Designing a nanobody against a mycobacterial carrier domain

How does a binder grip a surface made largely of helices and rich in alanine? Alanine offers only a methyl group, so nonpolar side chains must fit closely against it, while the glutamates, aspartate and arginine nearby need polar partners. This is the problem posed by a carrier domain-containing protein from Mycobacterium sp. shizuoka-1.

The target sequence is: MGTVDEKMNAAIRSALRLDSSVDLTTLEYHESPGWDSVGHMALVAALELEFDCMLDTDEILEMNSYARITSIMAGHV

The starting nanobody is: QVQLVEYGGGSVQAGGYLRLSCVASGSTSGILAYGWYRQAPGKERELVASITSLGSTLYADSVKGRFTISRDNAKNTVYLQMNSLKPEDTAVYYCAAVSLSPSRRKYWGQGTQVTVSS

This is the structural model for those sequences.
Amino acid sequence: MGTVDEKMNAAIRSALRLDSSVDLTTLEYHESPGWDSVGHMALVAALELEFDCMLDTDEILEMNSYARITSIMAGHV
Amino acid sequence: QVQLVEYGGGSVQAGGYLRLSCVASGSTSGILAYGWYRQAPGKERELVASITSLGSTLYADSVKGRFTISRDNAKNTVYLQMNSLKPEDTAVYYCAAVSLSPSRRKYWGQGTQVTVSS
């Protein structure tokens, strides 16, 4: 559903403080501004609230790019 | 180890306003984010607003411009200011918190009823 992608993208932009000019598809952990270990846990919490779920440790550790966020969150719709 | 208690629910006419409070107690220093959810009869629970420990906020499209989430860290309290209320906002509103430490958990309040009559 298109709203799932919209919710995910909104959570990412909010948690990492990214404006609309940033192409989310290029995001990478520790390369993108604000996506360090502190930003990562804020992002995880924002996604967990938006999708009404709790991510497991493997999912949190593997969530290191936009493509990985998309793949992981698809399992929580 | 975290308890959440909601306050401020009630009945109001359409166009009115309410302010909900969620008071957190216990091991609150590990909380990464708070959220307000709502659930109307026969519907799935939905996130209305969230605020992270870094101050970032997020709102459901249905409430943007009408609802505001905020927090007072000194009081361990999160607020939801609800303006321009509509009958469609009628639901039980729940406060939730996601914690990192001492364990990764989501905590829930008991819920508070909000009823908006036309």
């Amino acid at each position: 559903m298109g709203t799932v992608d919209e919710k995910m993208n909104a959570a990412i932009r909010s948690a990492l403080r990214l404006d609309s000019s940033v192409d989310l598809t290029t995001l990478e952990y520790h390369e993108s501004p604000g996506w360090d270990s502190v930003g990562h846990m804020a992002l995880v919490a924002a996604l967990e609230l938006e999708f009404d779920c709790m991510l497991d440790t493997d999912e949190i550790l593997e969530m290191n790019s936009y493509a990985r966020i998309t793949s992981i969150m698809a399992g929580h719709v | 180890q975290v308890q959440l208690v909601e306050y401020g629910g009630g009945s109001v006419q359409a166009g009115g306003y309410l302010r909900l409070s969620c008071v957190a107690s216990g091991s609150t220093s590990g909380i990464l984010a708070y959220g307000w959810y709502r659930q109307a009869p026969g519907k799935e629970r939905e996130l209305v607003a969230s605020i992270t420990s870094l101050g970032s906020t997020l709102y459901a499209d249905s409430v943007k411009g009408r609802f505001t989430i905020s927090r007072d860290n000194a009081k361990n309290t999160v607020y939801l200011q609800m303006n321009s209320l509509k009958p469609e906002d009628t639901a039980v509103y729940y406060c939730a918190a996601v914690s990192l430490s001492p364990s990764r958990r989501k905590y829930w309040g008991q819920g508070t009823q909000v009823t908006v009559s036309s």

Every structure and binding effect here is a computed estimate, presumably reasonable but never measured. Residues are numbered sequentially along each chain, without an antibody numbering scheme. Replacements are always in the binder, and each mutant is made from and compared with the reference, the best design so far.

Q: Binder Leu58 in CDR2 lies against the target's Ala10, Ala11 and Ser14, and Val98 in CDR3 against its Ala45 and Leu49. Do proline in place of Leu58 and phenylalanine in place of Val98 loosen the hold?

A: Yes, the predicted hold is greatly reduced, and no reliable binding arrangement emerges. Proline may distort the backbone, or the ring may crowd the target helix; the two effects cannot be separated.

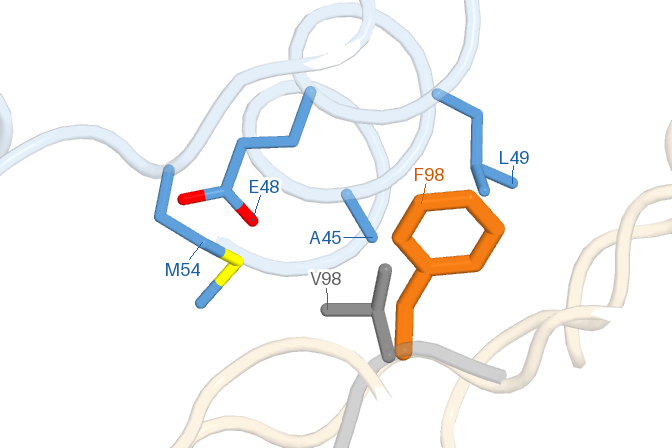
Phenylalanine (orange) in place of Val98 (gray), laid onto the earlier pose near target Ala45, Glu48, Leu49 and Met54 (blue). Here and below, any dashes link polar atoms that lie close in one sampled model; the text follows the consensus of the predictions, so the two can differ.

Q: Binder Tyr34 grazes the target's Leu49. Leu54 covers target Val38 and Ala42 and hydrogen-bonds through its backbone to Arg17, while Ser56 bonds to the backbone of target Ser14. How does a mutant with tryptophan in place of Tyr34 and tyrosines in place of Leu54 and Ser56 compare?

A: It probably underperforms the reference by far. The tryptophan adds no contact. The tyrosines rest against the target, but both hydrogen bonds disappear, as does one from binder Thr57's backbone to target Ser14. The rings plausibly push CDR2 out of bonding position.

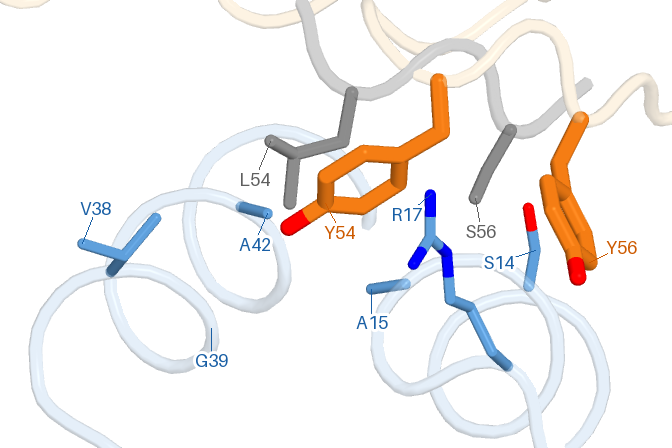
Tyrosines in place of Leu54 and Ser56, with target Ser14, Arg17, Val38 and Ala42.

Q: Binder Ser101 in CDR3 has no lasting contact with the target. What does aspartate in place of Ser101 do to engagement?

A: Engagement is probably stronger, and this mutant becomes the reference. The aspartate makes no lasting contact either, but binder Arg105 takes over from Arg104 in the salt bridge to target Glu48 and settles against Met54, while Arg104 leaves target Ile60. The benefit seems indirect, perhaps a rearrangement of the loop.

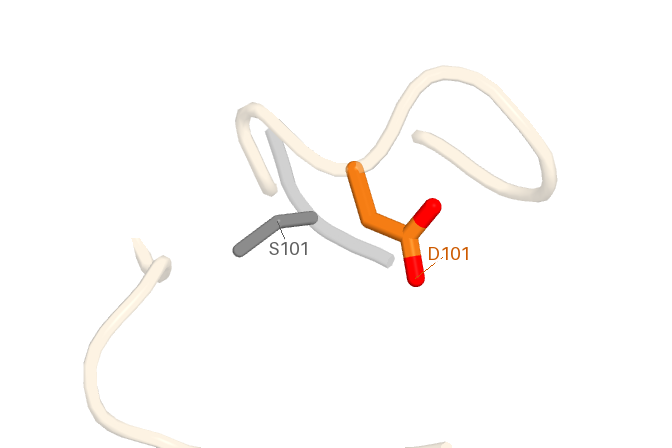
Aspartate in place of Ser101, with no target residue near enough to draw.

Q: Binder Leu54 covers target Val38 and Ala42, while Pro102 has no steady partner. Do asparagine in place of Leu54 and glycine in place of Pro102 affect binding?

A: They seem to: predicted binding weakens. Asparagine keeps the bond to target Arg17 and adds one to the Ala15 backbone, but abandons the nonpolar patch. Binder Ser56 loses a bond to Arg17, and Arg104 reclaims target Glu48 from Arg105. Lost burial or a more flexible CDR3 could be responsible.

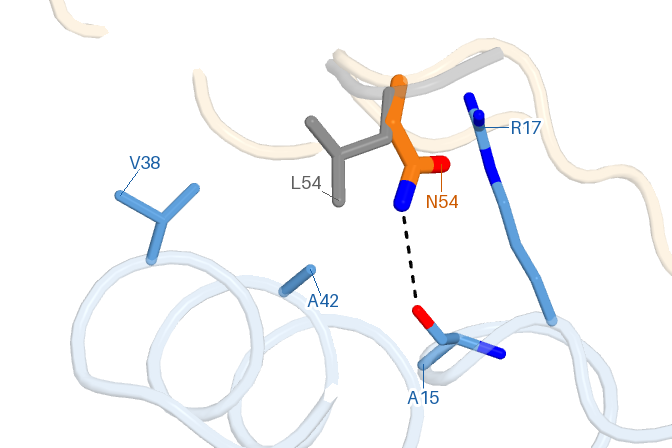
Asparagine in place of Leu54, with target Ala15, Arg17, Val38 and Ala42.

Q: Binder Thr52 only brushes target Ala42 and Ala46, and Leu58 rests on Ala10, Ala11 and Ser14. With leucine in place of Thr52 and threonine in place of Leu58, does the mutant bind less or more avidly?

A: About equally avidly, by prediction, so the reference stays. Leu52 reaches target Ser14, Ala15 and Ala46, and Thr58 bonds to Glu50. However, binder Ser56 and Thr57 lose bonds to target Arg17 and Ser14, and binder Asp61 approaches the similarly charged target Glu6. Gains and losses appear to cancel.

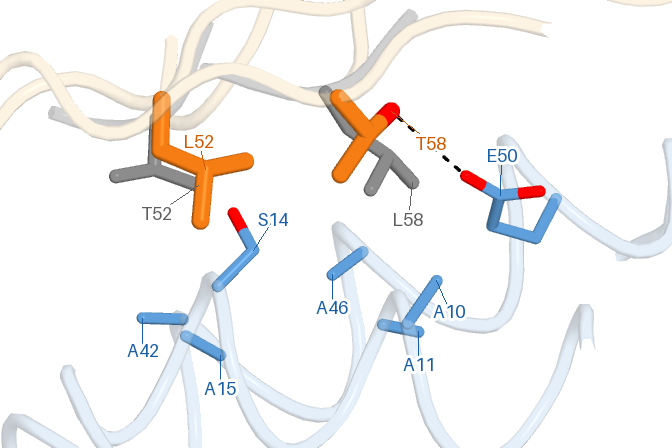
Leucine in place of Thr52 and threonine in place of Leu58, with target Ser14, Ala15, Ala46 and Glu50.

Q: Binder Lys106 forms a salt bridge with target Asp52 and leans on Met54, while Thr52 skims Ala42 and Ala46. Do phenylalanine in place of Thr52 and leucine in place of Lys106 weaken or strengthen binding?

A: They are predicted to weaken it severely, leaving no dependable pose. Leucine cannot pair with aspartate, and the ring may be too large for its space; either could explain this.

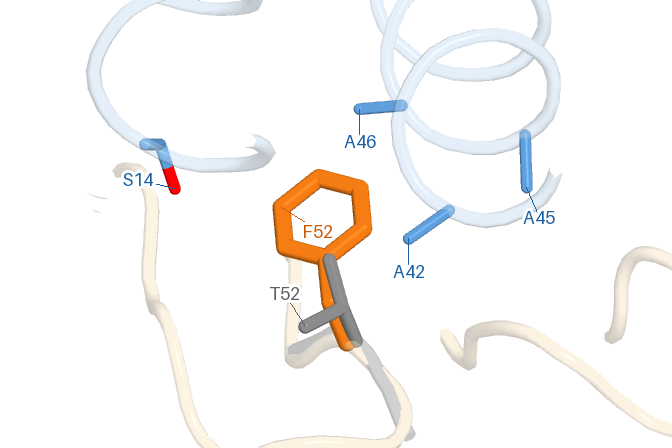
Phenylalanine in place of Thr52, laid onto the earlier pose near target Ser14, Ala42, Ala45 and Ala46.

Q: In CDR2, Ser53 has no steady partner, Leu54 covers target Val38 and Ala42, and Gly55 grazes target Arg17. Do leucine in place of Ser53, asparagine in place of Leu54 and aspartate in place of Gly55 reduce the hold?

A: No, the predicted hold is about the same, and the reference stays. Asn54 keeps only the backbone bond to target Arg17, which Asp55 scarcely reaches. Binder Leu53 and Thr52 now meet target Ala42, perhaps making up for the missing Leu54.

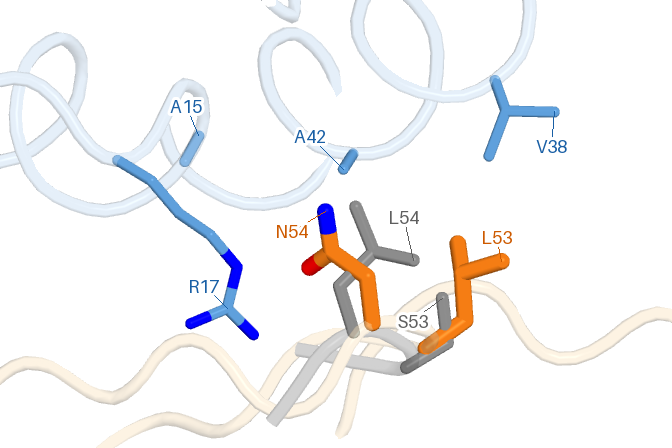
Leucine in place of Ser53 and asparagine in place of Leu54, with target Ala15, Arg17, Val38 and Ala42.

Q: Binder Gly55 grazes target Arg17, Val98 rests on Ala45 and Leu49, and Arg105 pairs with Glu48 and touches Met54. How do alanine in place of Gly55, arginine in place of Val98 and leucine in place of Arg105 fare?

A: The mutant probably falls far below the reference, and its placement is uncertain. Putting a charge on a nonpolar patch while removing one from a salt bridge likely mismatches both spots.

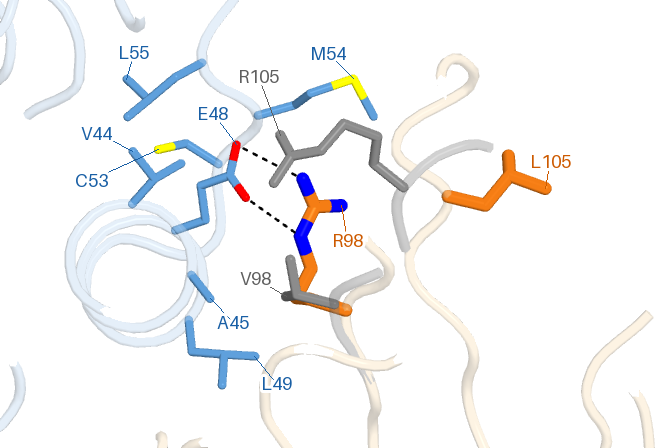
Arginine in place of Val98 and leucine in place of Arg105, with target Ala45, Glu48, Leu49 and Met54.

Q: In CDR1, Leu32 lies on target Met41 and Ala45, and Gly35 just reaches Leu49; in CDR3, Arg105 pairs with target Glu48. What follows from phenylalanine in place of Leu32, alanine in place of Gly35 and glycine in place of Arg105?

A: Probably much weaker engagement, with no trustworthy pose. Glycine cannot form the salt bridge, and the larger side chains may crowd the target helix.

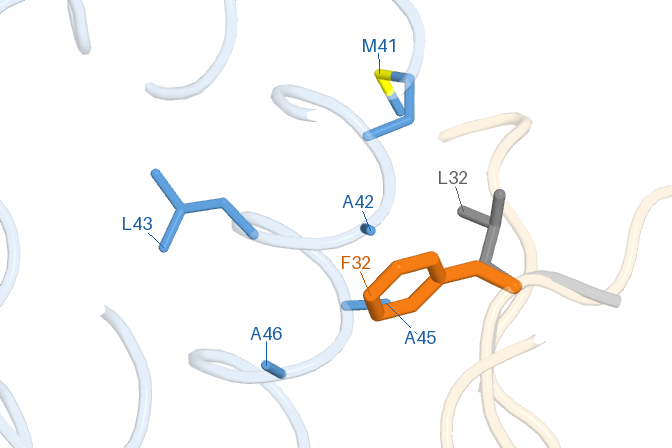
Phenylalanine in place of Leu32, laid onto the earlier pose near target Met41, Ala42 and Ala45.

Q: Binder Ala33 lightly touches target Ala45 and Leu49, Ser53 lacks a steady partner, and Gly55 grazes target Arg17. Do glycine in place of Ala33, leucine in place of Ser53 and aspartate in place of Gly55 affect binding?

A: They seem to: predicted binding improves, and all three replacements enter the reference. Leu53 covers target Met41 and Ala42, while Gly33 and Asp55 remain marginal contacts. Binder Ser50 now meets target Leu49, and Thr52 meets Ala42 and Ala46, although binder Leu32 leaves Ala45 and Ser56 loses its bonds to Ser14 and Arg17. Removing a methyl may let the binder settle closer while leucine adds burial.

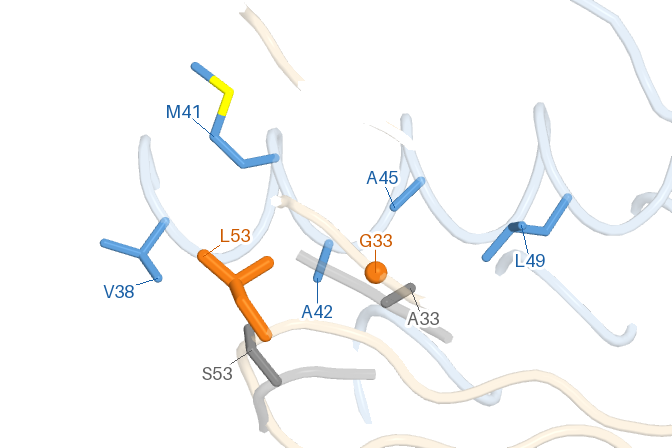
Glycine in place of Ala33 and leucine in place of Ser53, with target Met41, Ala42, Ala45 and Leu49.

Q: Binder Leu32 touches target Met41 and Tyr34 skims Leu49, while Arg105 engages target Glu48, Met54 and the Leu55 backbone. Is binding less or more avid with phenylalanine in place of Leu32, proline in place of Tyr34 and lysine in place of Arg105?

A: Far less avid, by prediction, and no convincing complex forms. Proline may disrupt the strand leaving CDR1, and lysine lacks arginine's broad hydrogen-bonding head, but no single cause is isolated.

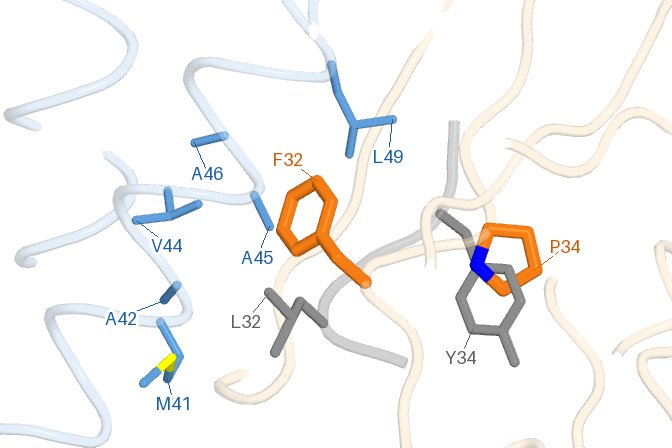
Phenylalanine in place of Leu32 and proline in place of Tyr34, laid onto the earlier pose near target Met41, Ala45 and Leu49.

Q: Binder Leu54 covers target Val38 and Ala42, Ser56 brushes Ser14, Ala15 and Arg17, and Leu58 lies along Ala10, Ala11 and Ser14. Do methionine in place of Leu54, isoleucine in place of Ser56 and proline in place of Leu58 weaken or strengthen binding?

A: They are expected to weaken it greatly. Ile56 meets target Ser14 and Ala15, but binder Met54 keeps only its backbone bond and Pro58 loses contact. Neighbors Thr52, Leu53 and Thr57 also lose interactions, suggesting that CDR2 shifts as a whole.

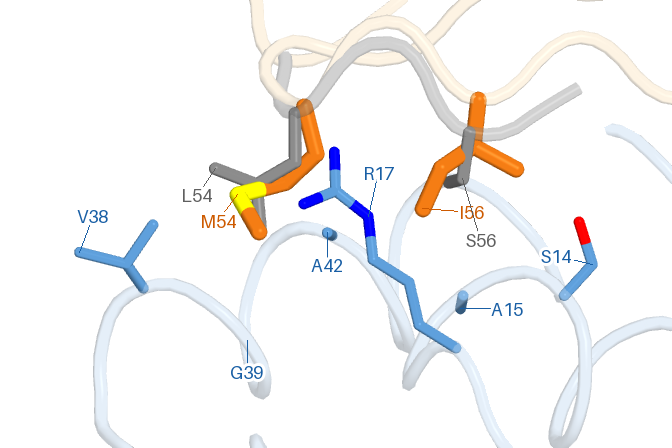
Methionine in place of Leu54 and isoleucine in place of Ser56, with target Ser14, Ala15, Val38 and Ala42.

Q: Binder Gly33 makes only glancing contact with target Ala45 and Leu49. Does serine in place of Gly33 reduce the hold?

A: Yes, the predicted hold drops sharply. Serine adds no real contact. Binder Leu32 regains target Ala45 and Ser56 its bond to Ser14, but binder Ser50 and Thr52 lose their packing on target Leu49, Ala42 and Ala46. This resembles the arrangement with Ala33, suggesting that even a small side chain props the surfaces apart.

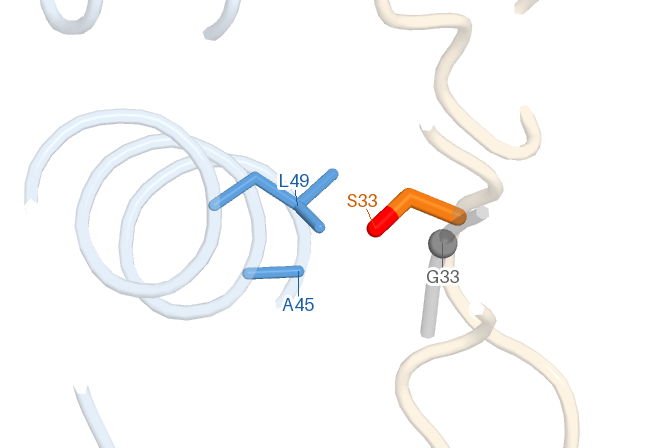
Serine in place of Gly33, with target Ala45 and Leu49.

Q: At the same spot beside target Ala45 and Leu49, how does threonine in place of Gly33 compare with the reference?

A: It probably underperforms by a wide margin. Threonine does rest on target Leu49, yet binder Ser50 and Thr52 lose the same contacts as with serine. A direct contact here apparently costs a better fit nearby.

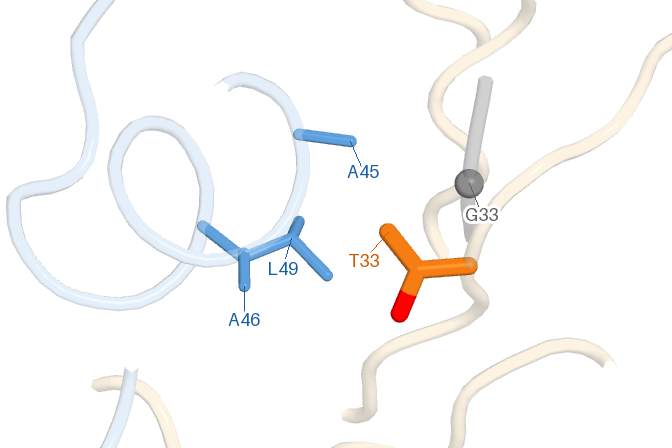
Threonine in place of Gly33, with target Ala45, Ala46 and Leu49.

Q: Binder Leu32 touches target Met41, Leu54 engages Val38, Ala42 and Arg17, and Arg105 engages Glu48, Met54 and Leu55. What is the consequence of phenylalanine in place of Leu32, tryptophan in place of Leu54 and lysine in place of Arg105?

A: Probably far weaker engagement. Phe32 meets target Met41 and Ala42, and Trp54 meets Ala15, Arg17 and Val38, but binder Thr52 and Leu53 lose packing. Lys105 merely brushes target Met54, with no salt bridge. The rings may displace their neighbors, and positive charge alone seems not to reproduce arginine's contacts.

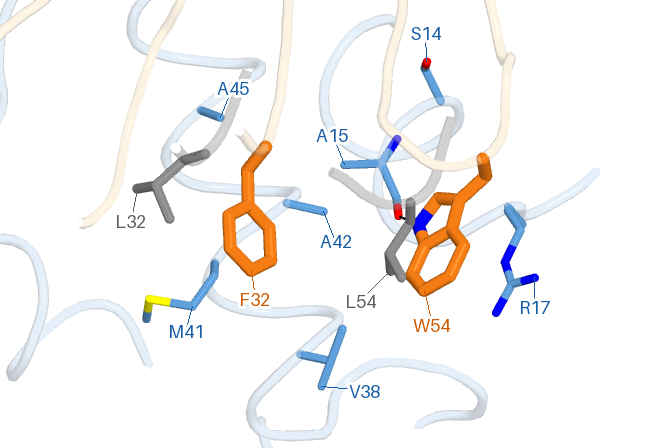
Phenylalanine in place of Leu32 and tryptophan in place of Leu54, with target Arg17, Val38, Met41 and Ala42.

Q: Binder Thr52 sits on target Ala42 and Ala46, and Leu58 on Ala10, Ala11 and Ser14. Do phenylalanine in place of Thr52 and serine in place of Leu58 affect binding?

A: They seem to: predicted binding weakens greatly. Phe52 reaches target Ala15, Ala45 and Ala46, but Ser58 only grazes Glu50. Binder Leu32 and Leu53 both leave target Met41, and Leu53 also leaves Ala42. The ring may wedge the binder into a poorer position.

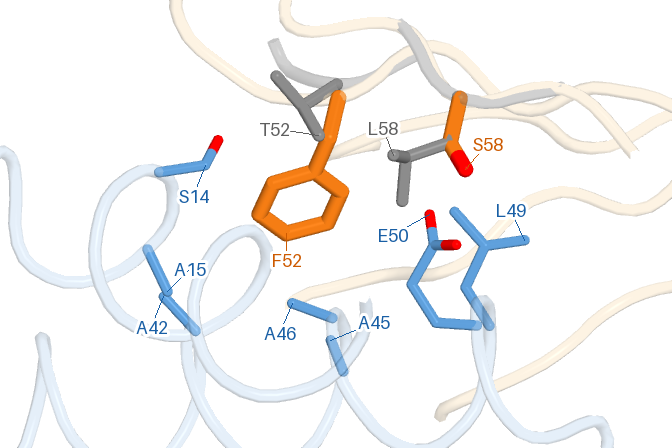
Phenylalanine in place of Thr52 and serine in place of Leu58, with the old binder laid onto the new pose near target Ala15, Ala45, Ala46 and Glu50.

Q: Binder Ser50 touches target Leu49, and Leu54 engages Val38, Ala42 and Arg17. Do tyrosines in place of Ser50 and Leu54 give less or more avid binding?

A: Much less avid binding is predicted. Tyr54 preserves leucine's contacts and Tyr50 reaches target Ala46 as well as Leu49, but binder Thr52 loses Ala46 and Leu53 loses Met41 and Ala42. Bulk at position 50 may hold the loop away.

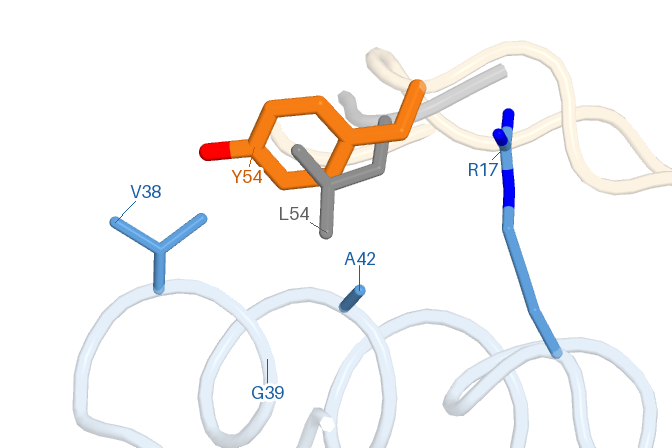
Tyrosine in place of Leu54, with target Arg17, Val38, Gly39 and Ala42.

Q: Binder Ser50 touches target Leu49, and Leu53 covers Met41 and Ala42. Do glycine in place of Ser50 and phenylalanine in place of Leu53 weaken or strengthen binding?

A: They are predicted to strengthen it, and both are kept. Gly50 hardly touches target Leu49, while Phe53 spans Val38, Met41 and Ala42. Binder Ser56 regains its bond to target Ser14, Thr52 leaves Ala42, and Leu58 trades Ala10 and Ser14 for Ala46. Glycine may provide clearance while the ring buries more surface, though neither is tested alone.

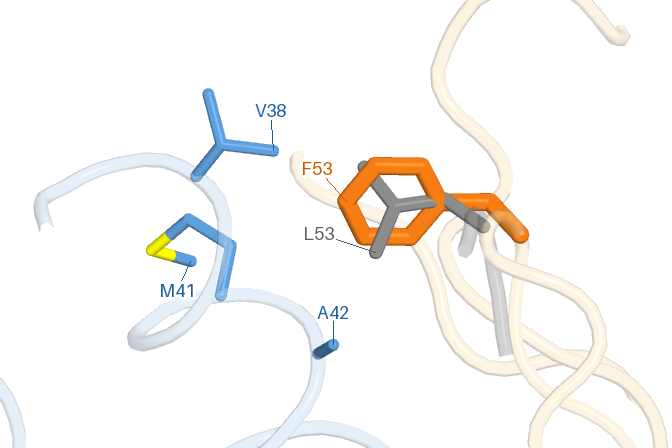
Phenylalanine in place of Leu53, with target Val38, Met41 and Ala42.

This mutant is the best design overall, with a confidently modelled interface and predicted binding far better than the start's. It carries glycine in place of Ala33 and Ser50, phenylalanine in place of Ser53, and aspartate in place of Gly55 and Ser101.

Its sequence is: QVQLVEYGGGSVQAGGYLRLSCVASGSTSGILGYGWYRQAPGKERELVAGITFLDSTLYADSVKGRFTISRDNAKNTVYLQMNSLKPEDTAVYYCAAVSLDPSRRKYWGQGTQVTVSS

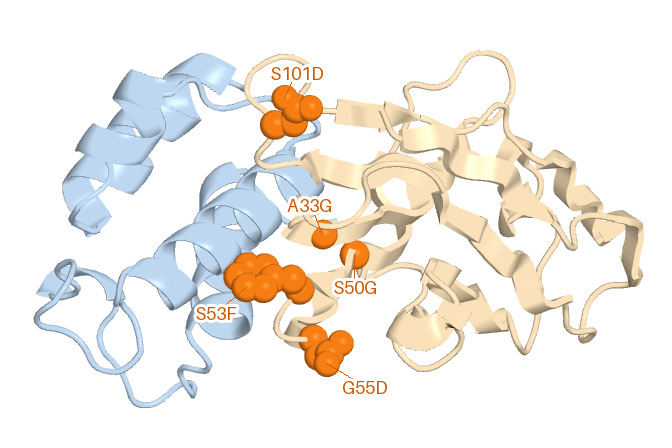
The final complex, with the target pale blue, the binder pale orange and the side chains that differ from the start as orange spheres.

The predictions favor close nonpolar cover of this target's helices. Binder Leu32, Phe53 and Leu54 cover target Val38, Met41 and Ala42, while Thr52, Leu58 and Val98 meet its Ala11, Ala45 and Ala46. Glycine at binder position 33, and perhaps 50, appears to make room for that fit.

They also favor polar partners around this patch. Binder Leu54, Ser56 and Thr57 hydrogen-bond to target Arg17 and Ser14. Binder Arg105 pairs with target Glu48, apparently helped by Asp101, while binder Lys106 and Arg45 pair with target Asp52. Framework Tyr37, Leu47 and Trp108, never varied, contact the target around Leu49, Glu50 and Asp52.

The clearest thing to avoid is a side chain at binder position 33. With less certainty, because these replacements come in combinations, the predictions disfavor new rings at 32, 50, 52, 54, 56 and 98, proline at 34 or 58, and giving up Arg105 or Lys106. Added bulk appears useful at position 53, but elsewhere it often costs neighboring residues their contacts.